Side-chain changes in a nanobody directed at a Pseudomonas DUF1652 protein

The target, a DUF1652 domain-containing protein from Pseudomonas: MSVPFLSTLEIRNLIERALLPDLCTCECTDGRTLDLTLQKLDDPAQKVVLNGIPLESLQSSRAIANLIGEARYLLVQGTTQRHRVSG

The starting nanobody: QVQLQESGGGSVQAGGSLRLSCVASGSGLNVNIWDWYRQAPGKQRELVAGITSYGGIRYGDFVKGRFTISRDNAKNTVYLQMDSLKPEDTAVYYCAAIIFSPAEPAPKYWGHGTQVTVSS

Folding the sequences together gives this model.
């Protein structure tokens, strides 16, 4: 087992801070995977939940940046691509 | 140019199972996010499941543990294992792929859809 470059707490803090002002909560209850919830600050109905992200995959700044970008995309996609009229 | 092709749809009795696949073809593919959506007649398209490049998974509330999404990056393929199927699951199921690129906005590609029919 190699020692991770960043602790779980450091990874969580980086992700949560990078996604401000939207509210991000990261949880790691099993010590192996990260569960992420991202909510629009001004519209709590707009949220993204990502479960089961392996911590071992988040051992580089590039991986963490990609996760942040994917989470932001998913949050915006829900807002931008919502149908206005039911078909 | 990216093309998506679903397969695995069909008819099954309630309580049965189906496995959907969707393969992406095109040069230089690195799919970031795979989604499955479904649309029943007269209803809005709704998210079934999604999976990110680092394994983050989302399910629609109606799934309730019955479906499992997975991906095989070597084959540029996403799967949806559907168990304990109900008549309410009858719909056209679409895969979607999001590929991040320097060009903005990031393009979202859609498959043609595959019919799933669950009879009582």
């Amino acid at each position: 087992m190699s020692v991770p470059f960043l602790s779980t707490l450091e990874i969580r803090n980086l992700i949560e801070r990078a996604l401000l002002p939207d509210l991000c909560t990261c949880e790691c209850t099993d010590g192996r995977t990260l569960d992420l919830t991202l909510q629009k600050l001004d519209d709590p109905a707009q949220k993204v939940v990502l479960n089961g992200i392996p911590l071992e995959s988040l051992q580089s700044s590039r991986a963490i940046a990609n996760l942040i970008g994917e989470a932001r995309y998913l949050l915006v996609q829900g807002t931008t691509q919502r149908h206005r009229v039911s078909g | 140019q990216v093309q998506l092709q679903e397969s695995g749809g069909g008819s099954v009795q309630a309580g049965g199972s189906l496995r959907l696949s969707c393969v992406a073809s095109g040069s230089g593919l690195n799919v970031n996010i795979w989604d499955w959506y479904r649309q029943a007649p007269g209803k809005q398209r709704e998210l079934v499941a999604g999976i990110t490049s680092y394994g983050g998974i989302r399910y629609g509330d109606f799934v309730k543990g019955r479906f499992t999404i997975s991906r095989d990056n070597a084959k540029n393929t996403v799967y949806l294992q559907m168990d304990s199927l109900k008549p309410e699951d009858t719909a056209v199921y679409y895969c979607a792929a999001i590929i991040f690129s320097p060009a903005e906005p990031a393009p979202k590609y859609w498959g043609h859809g595959t019919q799933v029919t669950v009879s009582s």

Residues are numbered sequentially along each chain, with no antibody numbering scheme. The site combines a helical surface, bearing the target's Asn66, Gly69, Glu70, Tyr73 and Leu74, with a neighbouring strand bearing its Leu50 and Asn51. The nanobody meets the helix with all three CDR loops and the strand with CDR2, while its framework Tyr37 hydrogen-bonds to the target's Gln77.

All structures and effects described here come from calculation, and none has been measured in the laboratory. Each mutant is built on and compared with the reference, the best design up to that point. Mutations are always in the nanobody.

The first mutant changes Tyr54 to Phe in CDR2 and Ala106 to Ile in CDR3. Tyr54 rests against the target's Ser57, Ala63 and Asn66, and Ala106 against its Tyr73. The pair is predicted to be harmless, with no real gain, and the reference stays. Phe54 only grazes the target and Ile106 makes no lasting contact, while the nanobody's Asn32 gains a hydrogen bond to the target's Glu70. These changes may offset one another.

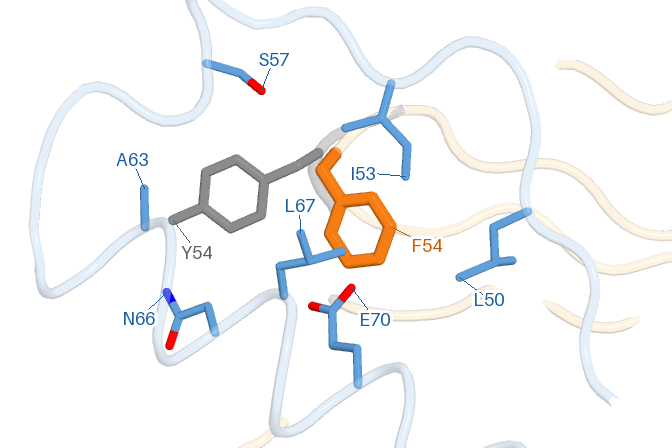
Tyr54 to Phe near the target's Ser57, Ala63 and Asn66, with the old side chain gray, the new one orange and target residues blue, as in all the close-ups. The close-ups each come from a single predicted structure, whose polar contacts are dashed; the description keeps to bonds found in a majority of the models.

Tyr54 to Trp is next combined with Lys108 to His, a CDR3 position that lightly brushes the target's Tyr73 and Gln77. This mutant scores below the reference and has no dependable placement on the target. The larger indole may fit poorly where the tyrosine lay, though the loss of the lysine could also matter.

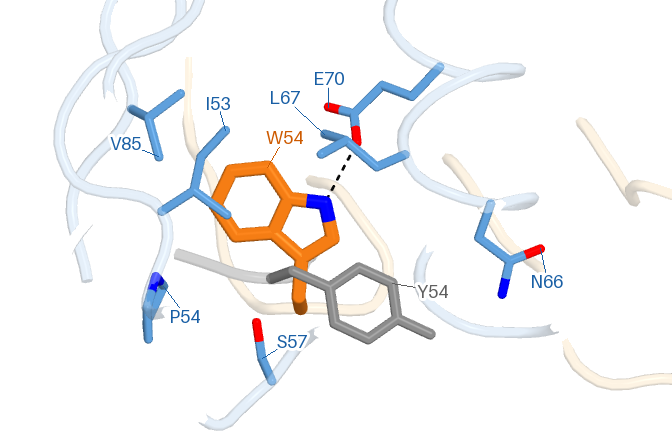
Tyr54 to Trp among the target's Ile53, Ser57, Asn66 and Leu67.

Asn32 to Leu and Ser53 to Arg both concern the target's Glu70. Asn32, in CDR1, just reaches it, and Ser53, in CDR2, hydrogen-bonds to it through backbone and side chain. The predicted effect is strongly negative, and the binding mode becomes uncertain. An arginine might seem a natural partner for a glutamate, but it probably cannot reproduce the short-range geometry of a serine. Leucine also lacks the hydrogen-bonding amide of asparagine.

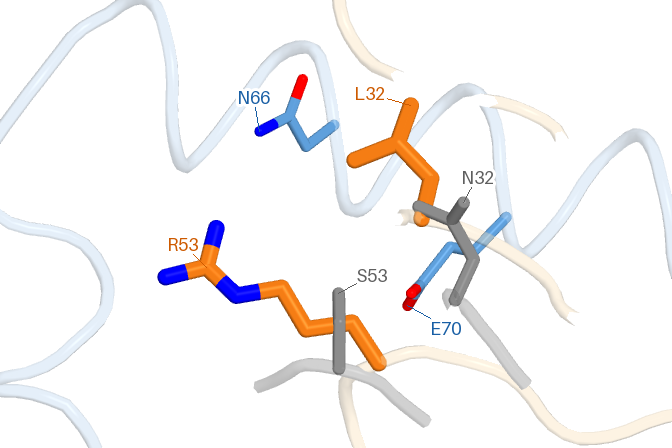
Ser53 to Arg and Asn32 to Leu beside the target's Asn66 and Glu70.

Another mutant changes Ser53 to Pro and Tyr54 to Asp, altering both the partner of the target's Glu70 and the ring against its Ala63. It comes out far behind in the prediction, with no reliable pose. Proline has neither a hydroxyl nor a backbone NH to offer the carboxylate, and aspartate brings a like charge nearby. Either could be responsible.

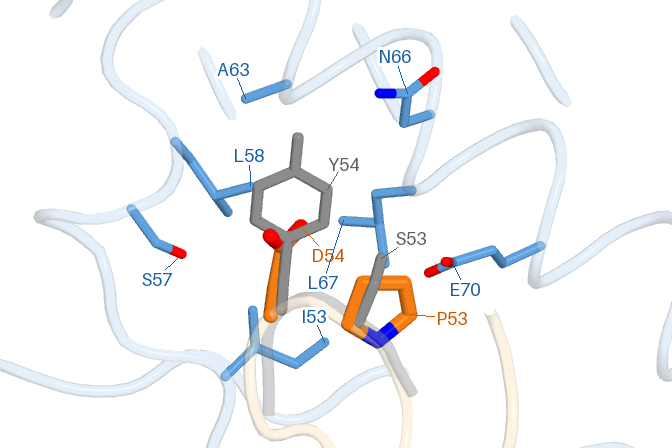
Tyr54 to Asp and Ser53 to Pro, superimposed on the reference pose, with the target's Ala63, Asn66, Leu67 and Glu70.

Ile33 to Leu is paired with Ile57 to Val. Ile33, in CDR1, sits against the target's Glu70, Tyr73 and Leu74, and Ile57, in CDR2, forms a backbone-to-backbone hydrogen bond with its Asn51. The mutant scores level with the reference, which is retained. Leu33 touches the same residues, and Val57 keeps the bond while also leaning on Asn51. Similar hydrophobic side chains appear to serve equally well here.

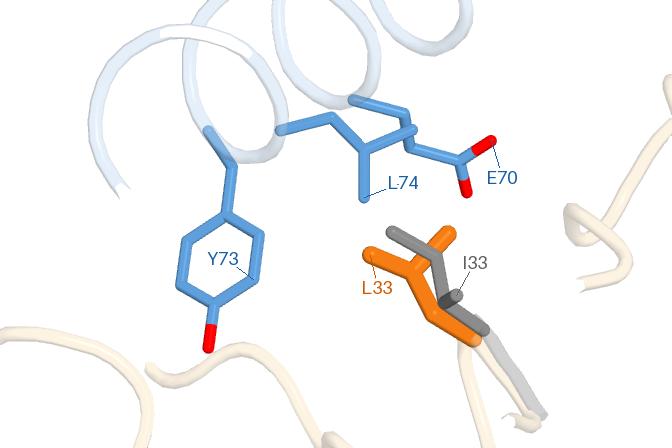
Ile33 to Leu against the target's Glu70, Tyr73 and Leu74.

Asn32 to Asp and Ile98 to Asp follow. The asparagine lies at the edge of the target's Glu70, and the CDR3 isoleucine lies against its Tyr73. The modelled interaction gets much weaker, and no pose can be trusted. Asp32 would likely repel the glutamate, while Asp98 would put a charge where a nonpolar surface met the ring.

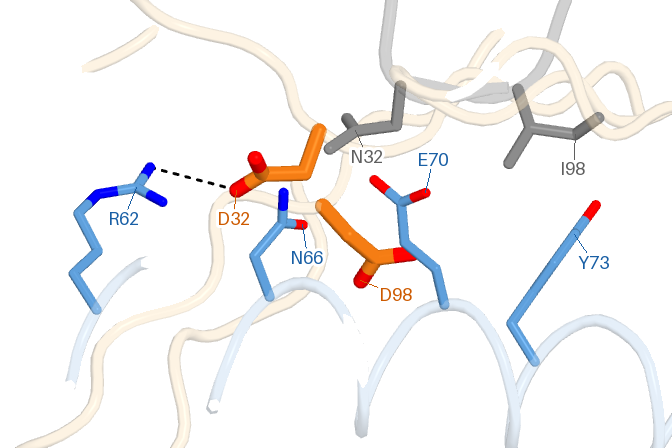
Asn32 to Asp and Ile98 to Asp, with the target's Arg62, Asn66, Glu70 and Tyr73.

Ala106 to Pro is a single mutation at another contact with the target's Tyr73. Its predicted effect is neutral, and it is not adopted. Proline preserves that contact, and the nanobody's Tyr54 now also reaches the target's Leu67. The loop seems to accommodate the more rigid backbone.

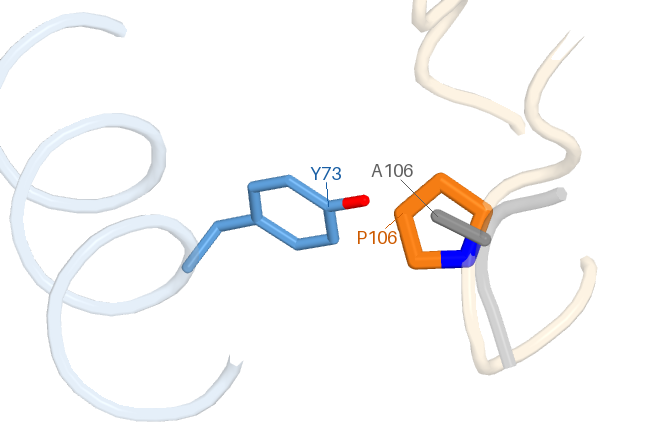
Ala106 to Pro next to the target's Tyr73.

Ser53 to Tyr, at the hydrogen bonds to the target's Glu70, comes with Phe100 to Val, in CDR3, where the ring covers the target's Gly69, Glu70 and Tyr73. The combination is predicted to be harmful and leaves the pose in doubt. Tyrosine holds its hydroxyl much farther from the backbone than serine does, and valine may be too short to reach the helix. Their effects cannot be separated.

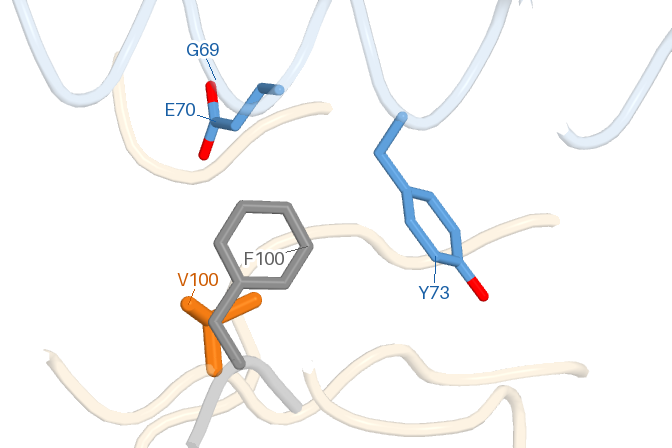
Phe100 to Val facing the target's Gly69, Glu70 and Tyr73.

Phe100 to Leu changes the same helix contact on its own. This mutant scores above the reference and replaces it. Leu100 lies against the target's Glu70 and Tyr73, and the nanobody's Asn32 now nestles against Glu70 and hydrogen-bonds to it. Leucine may preserve the nonpolar contact while letting its neighbours settle closer. The Asn32 bond is probably not the whole explanation, since it also appeared in the first mutant without a net gain.

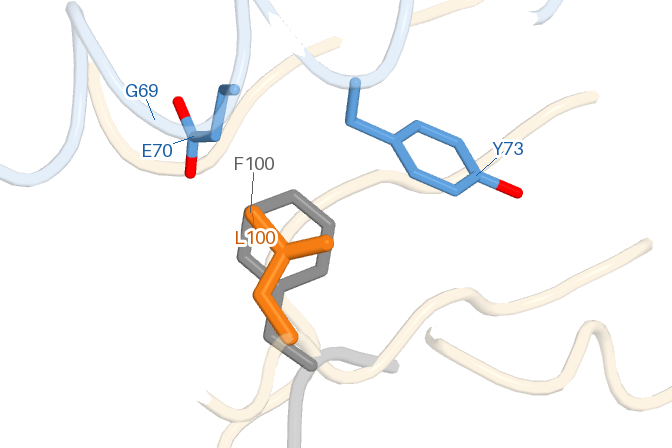
Phe100 to Leu beside the target's Gly69, Glu70 and Tyr73.

Leu100 to Gln then puts an amide of similar size against the target's Glu70 and Tyr73. The predicted effect is large and negative. Gln100 holds no stable contact with the target, which suggests that the position depends on hydrophobic character, since a polar amide is costly to withdraw from water.

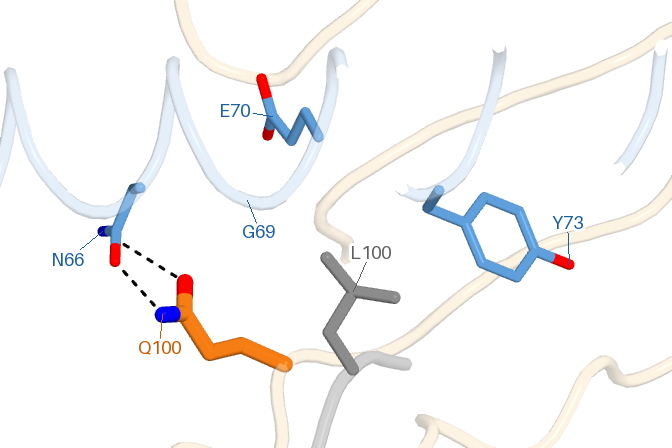
Leu100 to Gln, with the target's Asn66, Gly69, Glu70 and Tyr73.

Leu100 to His, at the same spot, is combined with Arg58 to Leu in CDR2, where the arginine lies across the target's Leu50 and Leu74. The mutant scores far below the reference, without a convincing pose. Histidine may be too polar, as glutamine seems to be, and leucine may lack the reach of arginine.

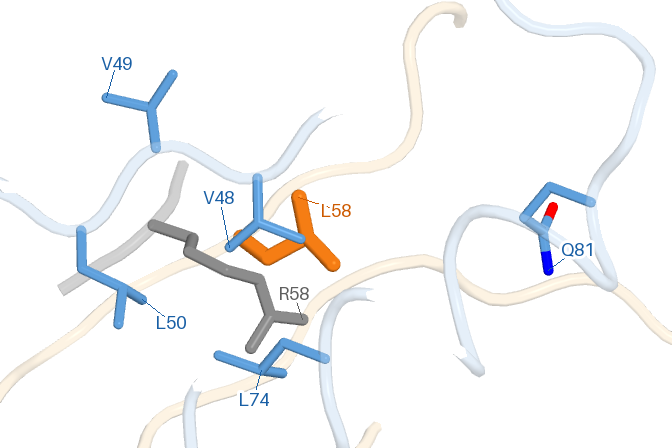
Arg58 to Leu near the target's Val49, Leu50 and Leu74.

Arg58 to Gly, made alone, removes the side chain that meets those target leucines. The modelled interaction weakens sharply, and the nanobody's placement is again uncertain. The aliphatic stem of arginine probably provides useful cover for the leucines, although glycine could also loosen the nanobody's own backbone.

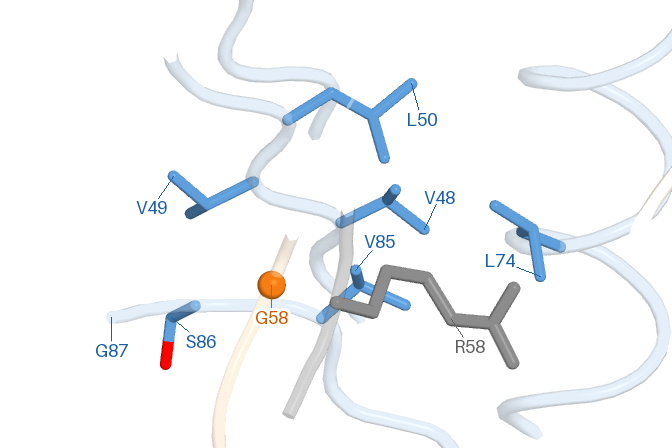
Arg58 to Gly near the target's Val49, Leu50 and Leu74.

Ile33 to Glu and Ala106 to Asp alter residues that both touch the target's Tyr73, with Ile33 also meeting Glu70 and Leu74. The result falls far behind in the prediction and yields no credible pose. Carboxylates are likely to be poorly hydrated against this nonpolar patch, and Glu33 would also face the target's own glutamate.

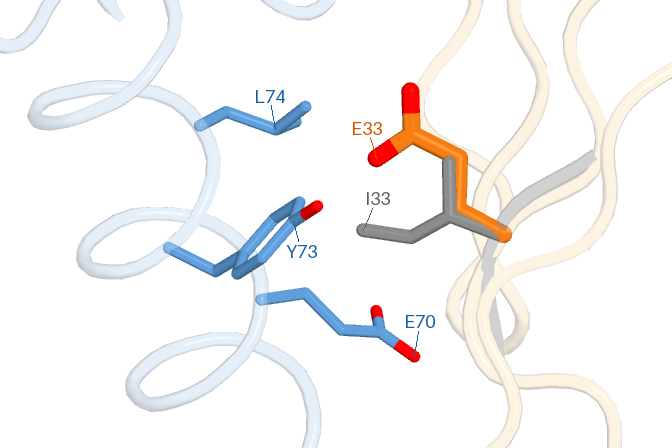
Ile33 to Glu, superimposed on the reference pose, with the target's Glu70, Tyr73 and Leu74.

Thr52 to Ile, in CDR2, is combined with Ala106 to Pro. The threonine touches the target's Leu50, and the alanine its Tyr73. The modelled interaction gets much stronger, and both mutations enter the reference. Ile52 keeps the Leu50 contact and extends to the target's Glu70, while Pro106 stays against Tyr73. Because the proline alone was neutral in an earlier background, Ile52 is the likelier source of the gain. It retains the branching of threonine and offers more nonpolar surface between strand and helix.

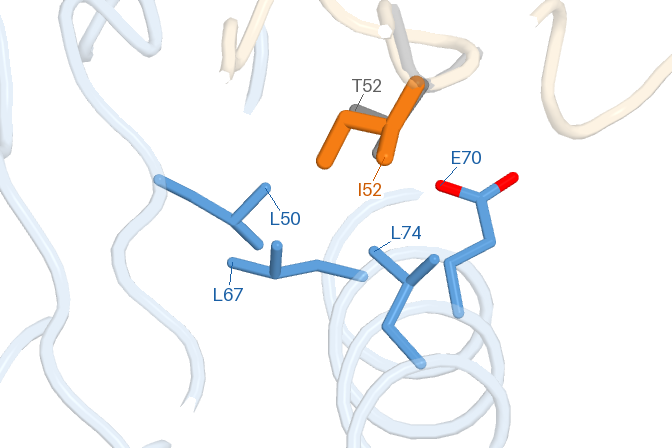
Thr52 to Ile among the target's Leu50, Leu67, Glu70 and Leu74.

Tyr54 to Val is paired with Ile57 to Thr. The tyrosine contacts the target's Ser57, Ala63 and Asn66, and the isoleucine bonds through its backbone to the target's Asn51. The pair is predicted to be helpful and becomes the new reference. Val54 settles among the target's Ile53, Ser57, Leu58, Ala63 and Leu67, apparently entering a largely hydrophobic recess more readily than a ring can. Thr57 keeps the backbone bond and adds one from its hydroxyl to the backbone of Asn51. The nanobody's Arg58 loses touch with the target's Leu50. Either mutation, or both, may supply the gain.

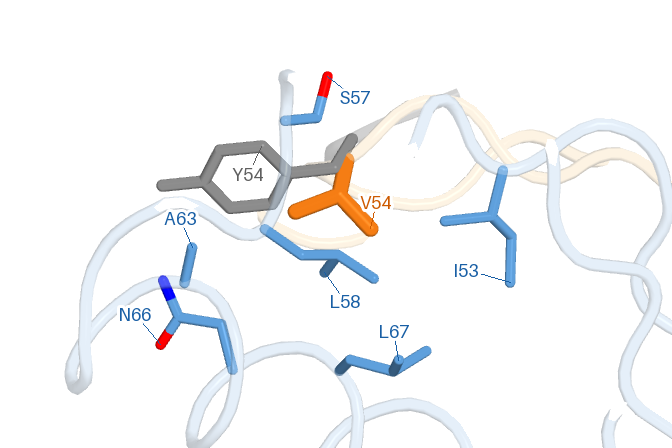
Tyr54 to Val among the target's Ile53, Ser57, Leu58, Ala63 and Leu67.

Ile99 to Val and Pro107 to Glu change CDR3 residues with no persistent target contact. The mutant scores about even with the reference and is not kept. Neither new residue engages the target, which may be why a negative charge is tolerated here. The nanobody's Val54 slips away from the target's Ile53, and its Leu100 from a contact with the target's Gly69, at no evident cost.

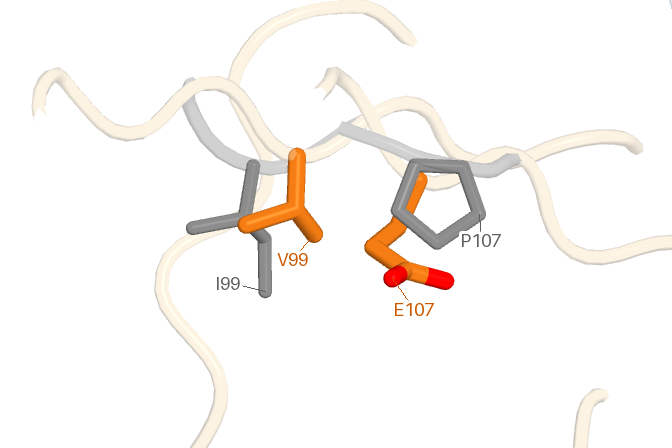
Ile99 to Val and Pro107 to Glu, with no target residue near enough to be drawn.

The best design carries Thr52 to Ile, Tyr54 to Val, Ile57 to Thr, Phe100 to Leu and Ala106 to Pro. It scores far above the starting nanobody, and its interface is predicted with confidence.

Its sequence is: QVQLQESGGGSVQAGGSLRLSCVASGSGLNVNIWDWYRQAPGKQRELVAGIISVGGTRYGDFVKGRFTISRDNAKNTVYLQMDSLKPEDTAVYYCAAIILSPAEPPPKYWGHGTQVTVSS

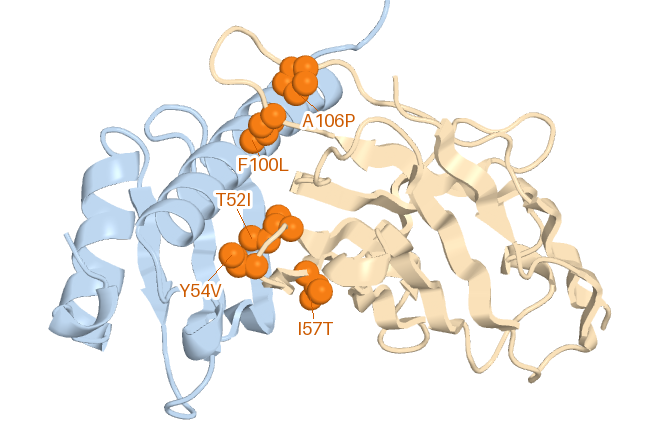
The whole final complex, with the target pale blue, the nanobody pale orange and the side chains that differ from the start as orange spheres.

The predictions favor a binder that gives the target's Glu70 short, uncharged hydrogen-bond donors, as Ser53 and Asn32 do, and surrounds its Tyr73 with nonpolar side chains. In the nanobody these are Ile or Leu at 33, Ile at 98, Ala or Pro at 106, and Leu in preference to Phe at 100. Along CDR2, they favor a branched hydrophobic residue at 52 against the target's Leu50 and the long arginine at 58 over its Leu74. They also favor the pairing of a compact valine at 54, near the target's Leu67, with a threonine at 57 that bonds to the backbone of its Asn51.

The changes to avoid, on the same computed evidence, are a polar residue at nanobody position 100 and removal of the side chain at 58. Acidic residues facing the target's Glu70 or Tyr73, a bulky residue or proline in place of Ser53, and tryptophan at 54 also look unfavorable, though each was tested only alongside another mutation.